Target, a KaiB family circadian clock protein from an Actinomycetota bacterium: MNVGDEMATYSYRIYVVANRPSSRAALDNLRALCEASVPGDYELEVVDVLHQPDRAEVARIMVTPTVVKLAPLPRRRVIGDLSDRRLAAIALDLFGHEDEATRGGMR

Starting nanobody: QVQLVESGGGSVQAGGSLRLSCAASGSTFDFTVMGWYRQAPGKQRELVAAIRNDGTTKYADFVKGRFTISRDNAKNTVYLQMNSLKPEDTAVYYCKAIQPLGGSPRARLVYWGQGTQVTVSS

Computed backbone of the complex, before any changes:
């Protein structure tokens, strides 16, 4: 691993209140989606809105958990814990061949 | 929950020194990389220095030997000793910590601190 200047192609930020079950579920689901779709090339930033409220305010986060795709463009935003993984994968541009067996029909 | 807290910022005259600290709390995580970034008004955030848990370091070119990064792994704390400060070093300095995920070292969690202001007067 590089000492701090390498960039992952896919970058997501998750806004959470860290002690809530929905926050843990959202992060777990996001990790699974990224690993299925873009293994080895993703970066997840966790923002605890209680400790960094200004960051949530600037991003206009009204509800937690909220996931934002930062890169590559276009930007995407999904509210909730990502429990419907198929819908979340579509909404966050996270397609895997095996996880998206019906992808051809959903384009 | 992981929280990165920076301290040691402040105002100094050109040629002065400051020592920044960043402690990671609420964690049993093994951060493989910790580092410092800075952002001046109207500019993009840029790397200052980074250090791996094995002691390997990297510095931005503008540092030119003036800053030294170090870490205390037992305390999950990273330090930046800043000497020979110049007015152009004025910025908010942010701590960053990186935790690798699972079985892929290239997949990672990233945490940022809230930042500490450094102001260098001419």
């Amino acid at each position: 691993m590089n000492v701090g200047d390498e960039m992952a192609t896919y970058s997501y930020r998750i806004y959470v209140v860290a002690n809530r079950p929905s926050s843990r579920a959202a992060l777990d689901n996001l990790r699974a989606l990224c690993e299925a779709s873009v293994p080895g090339d993703y970066e997840l930033e966790v923002v605890d809105v209680l400790h960094q409220p200004d960051r949530a305010e600037v991003a206009r986060i009204m509800v937690t958990p909220t996931v934002v795709k930062l890169a590559p463009l276009p930007r995407r935003r999904v509210i909730g814990d990502l429990s419907d993984r198929r819908l979340a994968a579509i909404a966050l541009d996270l397609f895997g061949h095996e996880d998206e067996a019906t992808r051809g029909g959903m384009r | 929950q992981v929280q990165l807290v920076e301290s040691g910022g402040g105002s100094v005259q050109a040629g002065g020194s400051l020592r920044l600290s960043c402690a990671a709390s609420g964690s049993t995580f093994d951060f493989t990389v910790m580092g410092w970034y800075r952002q001046a008004p109207g500019k993009q955030r840029e790397l200052v220095a980074a250090i791996r848990n094995d002691g390997t370091t990297k510095y931005a070119d503008f540092v030119k030997g003036r800053f030294t990064i170090s870490r205390d792994n037992a305390k999950n704390t990273v330090y930046l000793q800043m000497n020979s400060l110049k007015p152009e070093d004025t910025a908010v300095y942010y701590c960053k910590a990186i935790q690798p995920l699972g079985g892929s070292p290239r997949a990672r969690l990233v945490y940022w601190g809230q930042g500490t202001q450094v102001t260098v007067s001419s």

The nanobody's CDR3 loop pairs backbone to backbone with a target strand running from Tyr42 to Val46, while CDR1 and CDR2 meet the target's N-terminal tail around Val3. Numbering is sequential along each chain, not an antibody scheme. Every structure and binding effect here comes from computation rather than measurement.

Each step mutates the working design, the best nanobody so far. Mutations carry forward only where stated.

## Step 1: CDR2 and CDR3

What do K58L and L101V do?

Prediction: Binding is far weaker, with no reliable bound structure. Leucine cannot replace binder Lys58's salt bridge to target Asp5, and valine offers less reach than Leu101 toward target Arg31 and Tyr42. Either could matter.

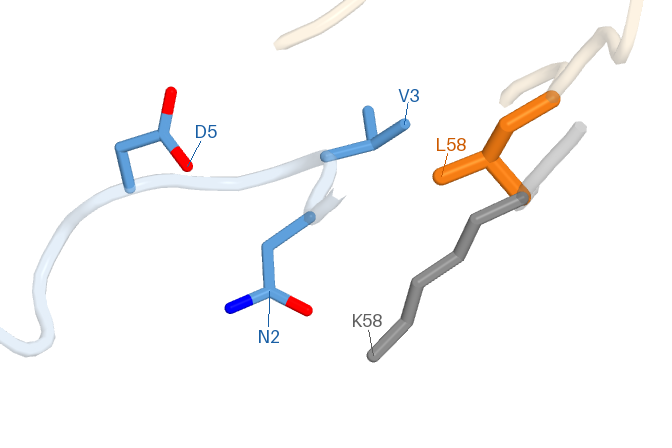
K58L near target Asn2, Val3 and Asp5, with the old side chain gray, the new one orange and target residues blue. The close-ups each come from a single predicted structure, whose polar contacts are dashed; the text follows the consensus of the predictions, so the two can differ.

## Step 2: CDR1 and CDR3

How do V33A, P100I and S104H fare?

Prediction: They greatly destabilize the complex, leaving its arrangement uncertain. Binder Pro100 and Ser104 make little contact, but Val33 rests against target Val3. Shrinking that hydrophobic contact may hurt, as may reshaping CDR3.

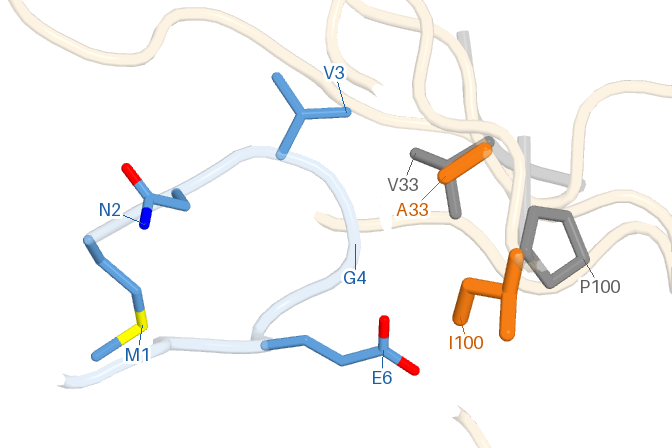
V33A and P100I by target residues Met1 to Gly4.

## Step 3: Three neighbors in CDR3

What about A107P, R108K and L109I?

Prediction: Binding diminishes sharply, and no convincing pose emerges. Binder Arg108 hydrogen-bonds to the backbone of target Tyr42 and Leu44. A rigid proline next door could distort that pairing, though it is not tested alone.

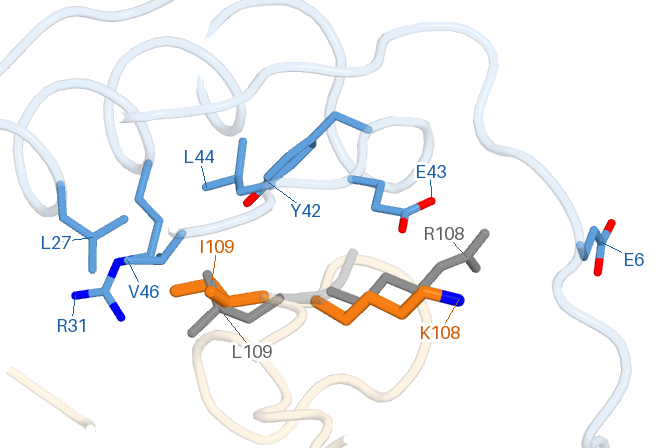
R108K and L109I near target Glu6, Glu43 and Leu44.

## Step 4: Aromatics along the strand

What follows from R106Q, R108Y and L109Y?

Prediction: The nanobody binds much more weakly, without a dependable pose. Two positive charges disappear beside an acidic surface, including binder Arg108's salt bridges to target Glu6 and Glu43. The tyrosines may also crowd the strand.

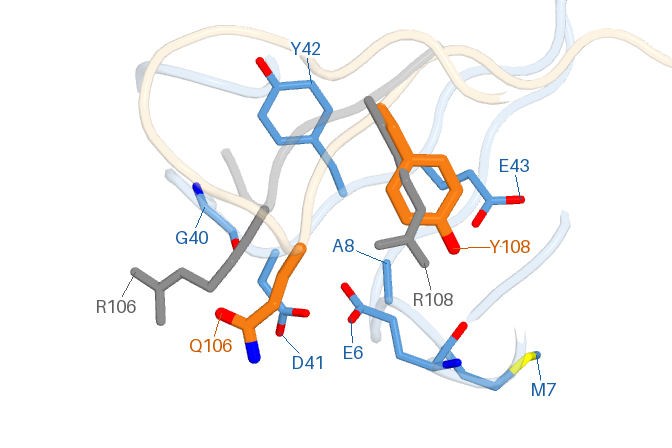
R108Y and R106Q overlaid near target Glu6, Asp41 and Glu43.

## Step 5: Proline and lysine

What happens with F31P and R108K?

Prediction: The pair stabilizes the complex and enters the working design. Binder Lys108 keeps the strand pairing and a hydrogen bond to target Glu6's backbone, but loses both salt bridges. Binder Ser104 and Ala107 gain packing on target Gly40, while two contacts with the tail go.

Position 31 has no steady contact before or after, so the contacts do not clearly explain the gain. Lysine's fit here does point suspicion toward step 3's other mutations.

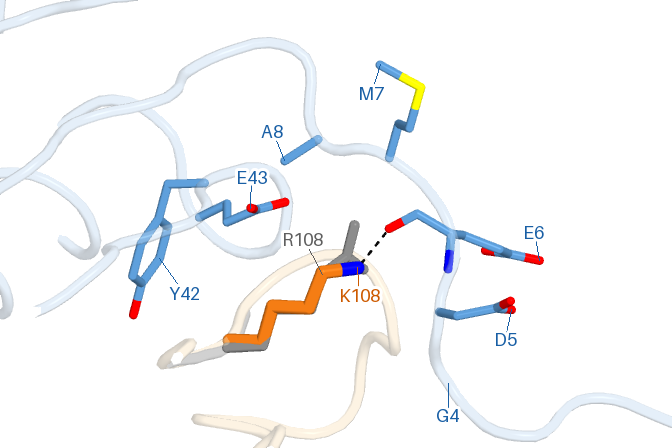
R108K near target Glu6, Tyr42 and Glu43.

## Step 6: Charges in CDR2

How does the complex respond to R52S, K58D and L101V?

Prediction: Binding is weaker. Binder Ser52 only grazes target Val3, where arginine packed. Asp58 gives up the salt bridge to target Asp5, which turns to binder Lys96 and Lys108 instead. Val101 keeps leucine's contacts, making CDR2 the likelier cause.

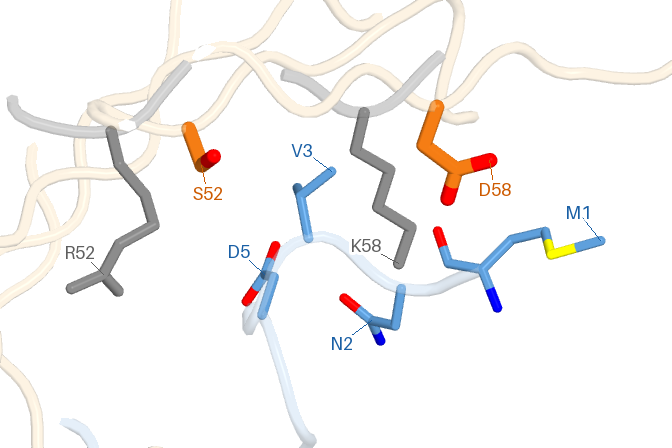
K58D and R52S beside target Met1, Val3 and Asp5.

## Step 7: Larger side chains

What do R52F, P105F and V110R bring?

Prediction: They strongly diminish binding, and the pose becomes unreliable. Binder Val110 pairs with target Leu44 and Val46 and nestles against Glu43 and Glu45. Arginine suits those charges, but may lose valine's strand-favoring shape. Either phenylalanine could also be responsible.

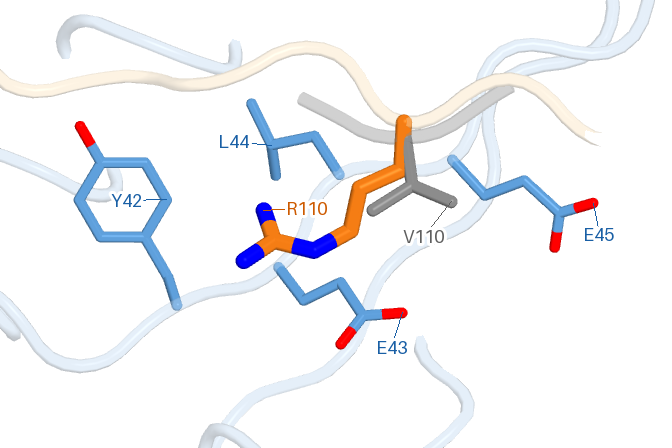
V110R overlaid on the target strand from Tyr42 to Glu45.

## Step 8: Earlier in CDR3

What is the effect of I98V, P100F and S104N?

Prediction: This variant binds more tightly and becomes the working design. Binder Phe100 lies against target Asn2 and Gly4, where proline had no steady contact. Val98 packs on target Gly4 instead of Asp5, and Asn104 preserves serine's hydrogen bond to target Gly40.

Binder Arg52 and Lys96 also gain hydrogen bonds to the tail's backbone. Glycine leaves room for a flat ring, so a better-seated tail is a plausible explanation, though no single mutation can take credit.

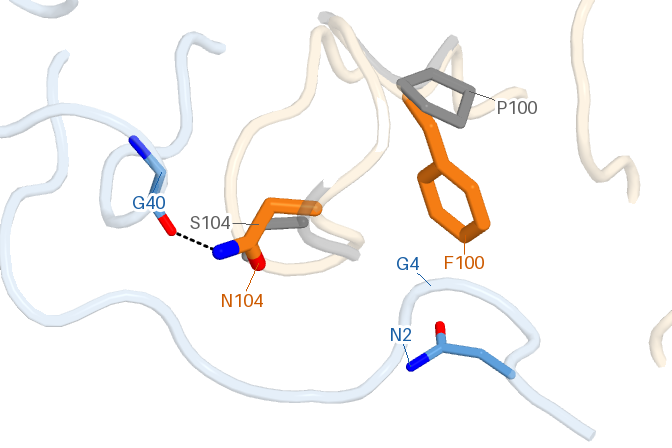
S104N and P100F with target Asn2, Gly4 and Gly40.

## Step 9: Around the rim

Where do D54G, Q99L and A107S lead?

Prediction: Binding is essentially unchanged, so the working design stays. Binder positions 54 and 99 remain clear of the target. Ser107 trades packing on target Gly40 for a hydrogen bond to its backbone, while still touching Tyr42.

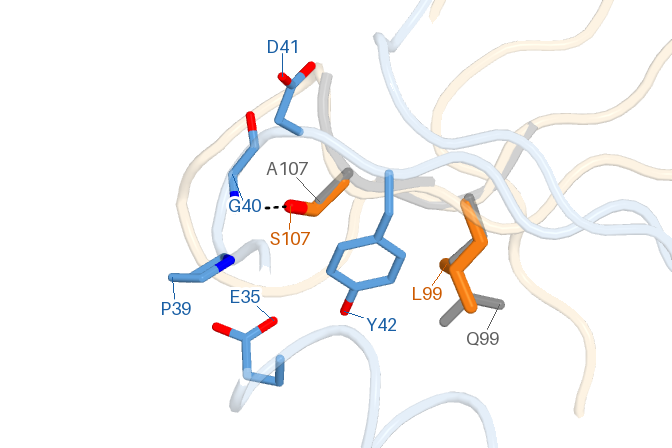
A107S and Q99L near target Gly40 and Tyr42.

## Step 10: All three loops

How do V33M, R52E and L101Q compare?

Prediction: They destabilize the complex. Binder Met33 and Gln101 retain their partners, but Glu52 touches target Met1 and cannot donate arginine's hydrogen bond to Asn2's backbone. Binder Lys96 and Phe100 also lose tail contacts, suggesting a looser grip there.

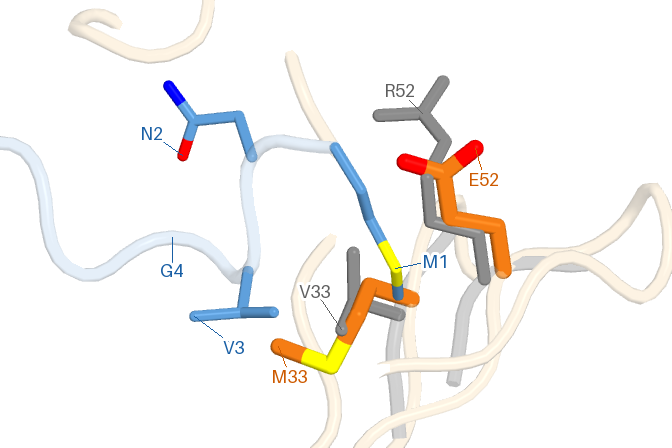
R52E and V33M along target Met1 to Gly4.

## Step 11: Methionine and isoleucine

What comes of F100M and K108I?

Prediction: Binding is much weaker, with no trustworthy structure. Binder position 100 loses its ring against the tail. Isoleucine also cannot match Lys108, which in the working design salt-bridges target Glu43 and hydrogen-bonds to Glu6's backbone.

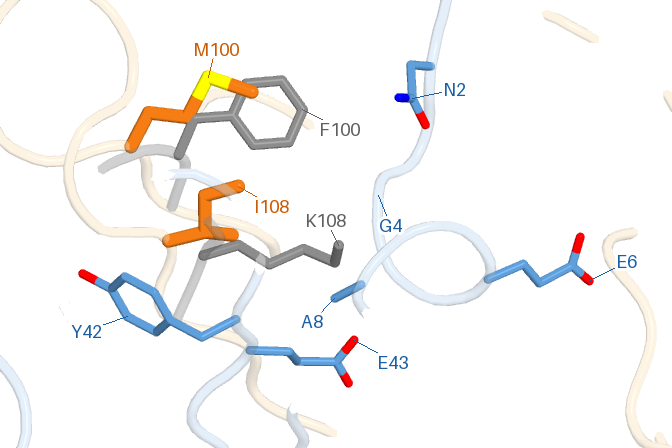
K108I and F100M near target Gly4, Glu6 and Glu43.

## Step 12: Two serines

What do V98S and A107S change?

Prediction: They severely destabilize the complex, leaving the pose unresolved. Since A107S is tolerated in step 9, V98S is the stronger suspect. A small polar serine probably replaces binder Val98's packing on target Gly4 poorly.

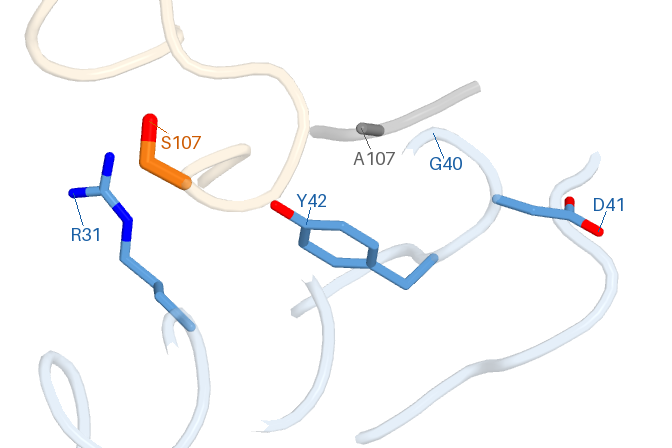
A107S overlaid near target Gly40 and Tyr42.

## Step 13: Two arginines

What happens under R52F and R106S?

Prediction: The variant binds far more weakly and finds no credible pose. Binder Arg106 now salt-bridges target Asp41 and hydrogen-bonds to Met7 and Thr9, a network serine is too short to span. Phe52 also cannot supply arginine's hydrogen bond to target Asn2.

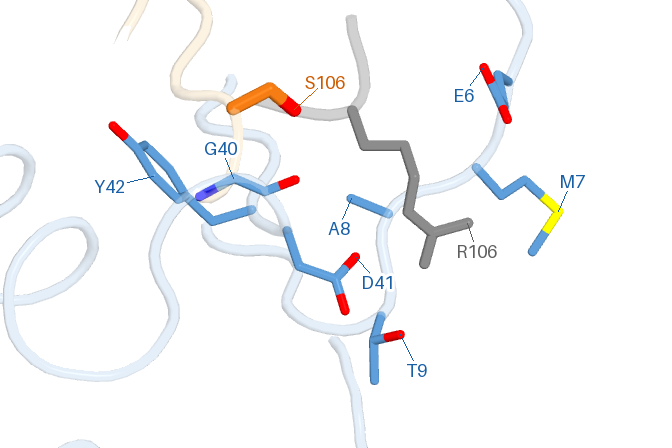
R106S overlaid near target Met7, Thr9 and Asp41.

## Step 14: Lysine and glutamine

How do T57K and R106Q play out?

Prediction: Binding drops steeply, and the nanobody docks differently. Binder Gln106 ends up against target Leu70, away from arginine's partners. Position 57 hardly touches the target to begin with, so losing Arg106's network is the likelier cause.

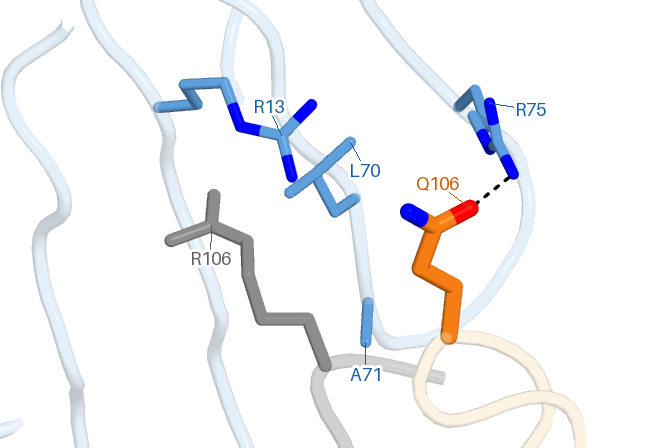
R106Q in an overlay with target Leu70 and Arg75.

## Step 15: A ring hydroxyl and two other changes

What results from T56E, F100Y and L109I?

Prediction: Binding holds about level, and the working design is retained. Binder Tyr100 keeps the ring's packing and adds hydrogen bonds to target Val3, Gly4 and Glu6. Ile109 still meets target Leu44, and Glu56 touches Met1. The new bonds may merely repay the cost of shedding water.

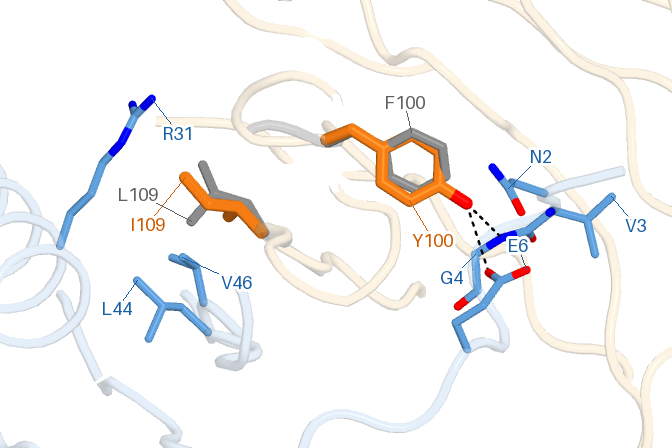
F100Y and L109I with target Gly4, Glu6 and Leu44.

## Step 16: Tail and strand contacts

What about K58F, A107L and V110H?

Prediction: They greatly diminish binding and shift the pose. Binder Phe58 lacks the salt bridge to target Asp5, Leu107 moves to target Leu73, and His110 touches target Thr9 instead of pairing with the strand. Added bulk may prevent the original fit.

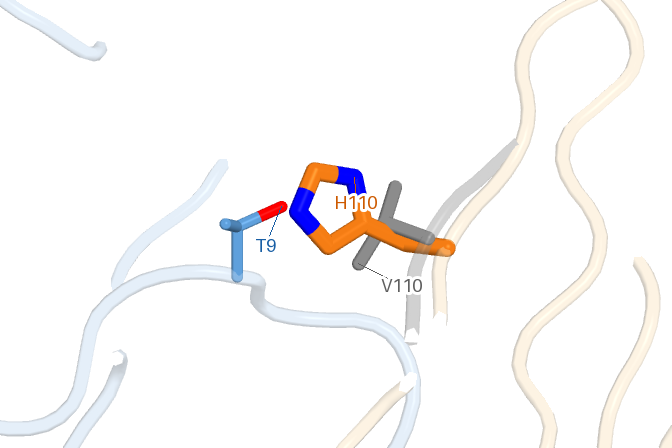
V110H in an overlay with target Thr9.

## Step 17: Smaller side chains

What do R106G and L109A do?

Prediction: Binding is far weaker, in a different orientation. Binder Gly106 only brushes target Leu70, and Ala109 has no steady partner where leucine met target Leu44. A polar anchor and a hydrophobic contact go together, so their shares are unclear.

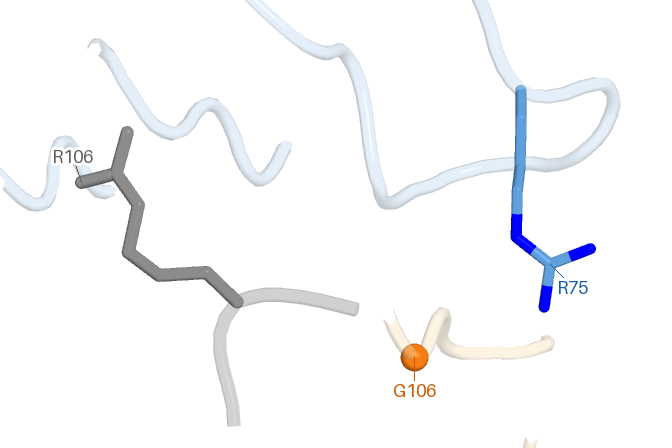
R106G in an overlay with target Arg75.

## What this target wants

The best design comes from step 8, carries F31P, I98V, P100F, S104N and R108K, and is predicted to bind far more tightly than the start, with a confidently modelled interface.

Final nanobody: QVQLVESGGGSVQAGGSLRLSCAASGSTFDPTVMGWYRQAPGKQRELVAAIRNDGTTKYADFVKGRFTISRDNAKNTVYLQMNSLKPEDTAVYYCKAVQFLGGNPRAKLVYWGQGTQVTVSS

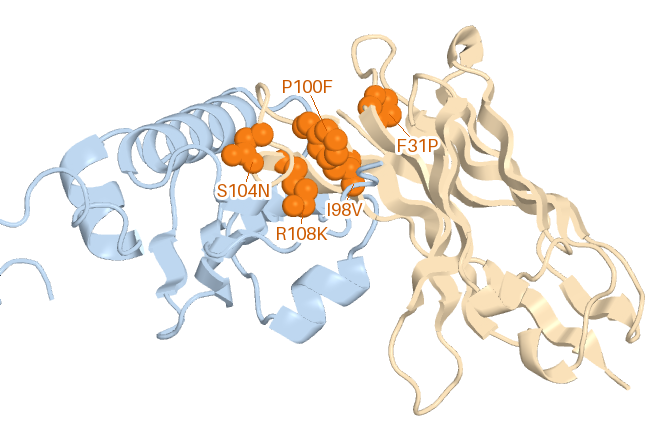
The final complex, with the target pale blue, the binder pale orange and side chains that differ from the start as orange spheres.

The predictions favor a CDR3 that extends the target's Tyr42 to Val46 strand. On the binder, that means arginine at 106 for the network around target Asp41, a small alanine or serine at 107, lysine or arginine at 108 beside target Glu43, leucine or isoleucine at 109 against target Leu44, and valine at 110.

For the target's tail, they favor hydrophobic binder residues at 33 and 98, an aromatic ring at 100, Arg52 to hydrogen-bond to target Asn2, and Lys58 opposite target Asp5.

Because mutations come in groups, the warnings are inferences: avoid removing positive charge near the target's acidic residues, putting proline or bulky side chains in the paired strand, or trimming away hydrophobic contacts.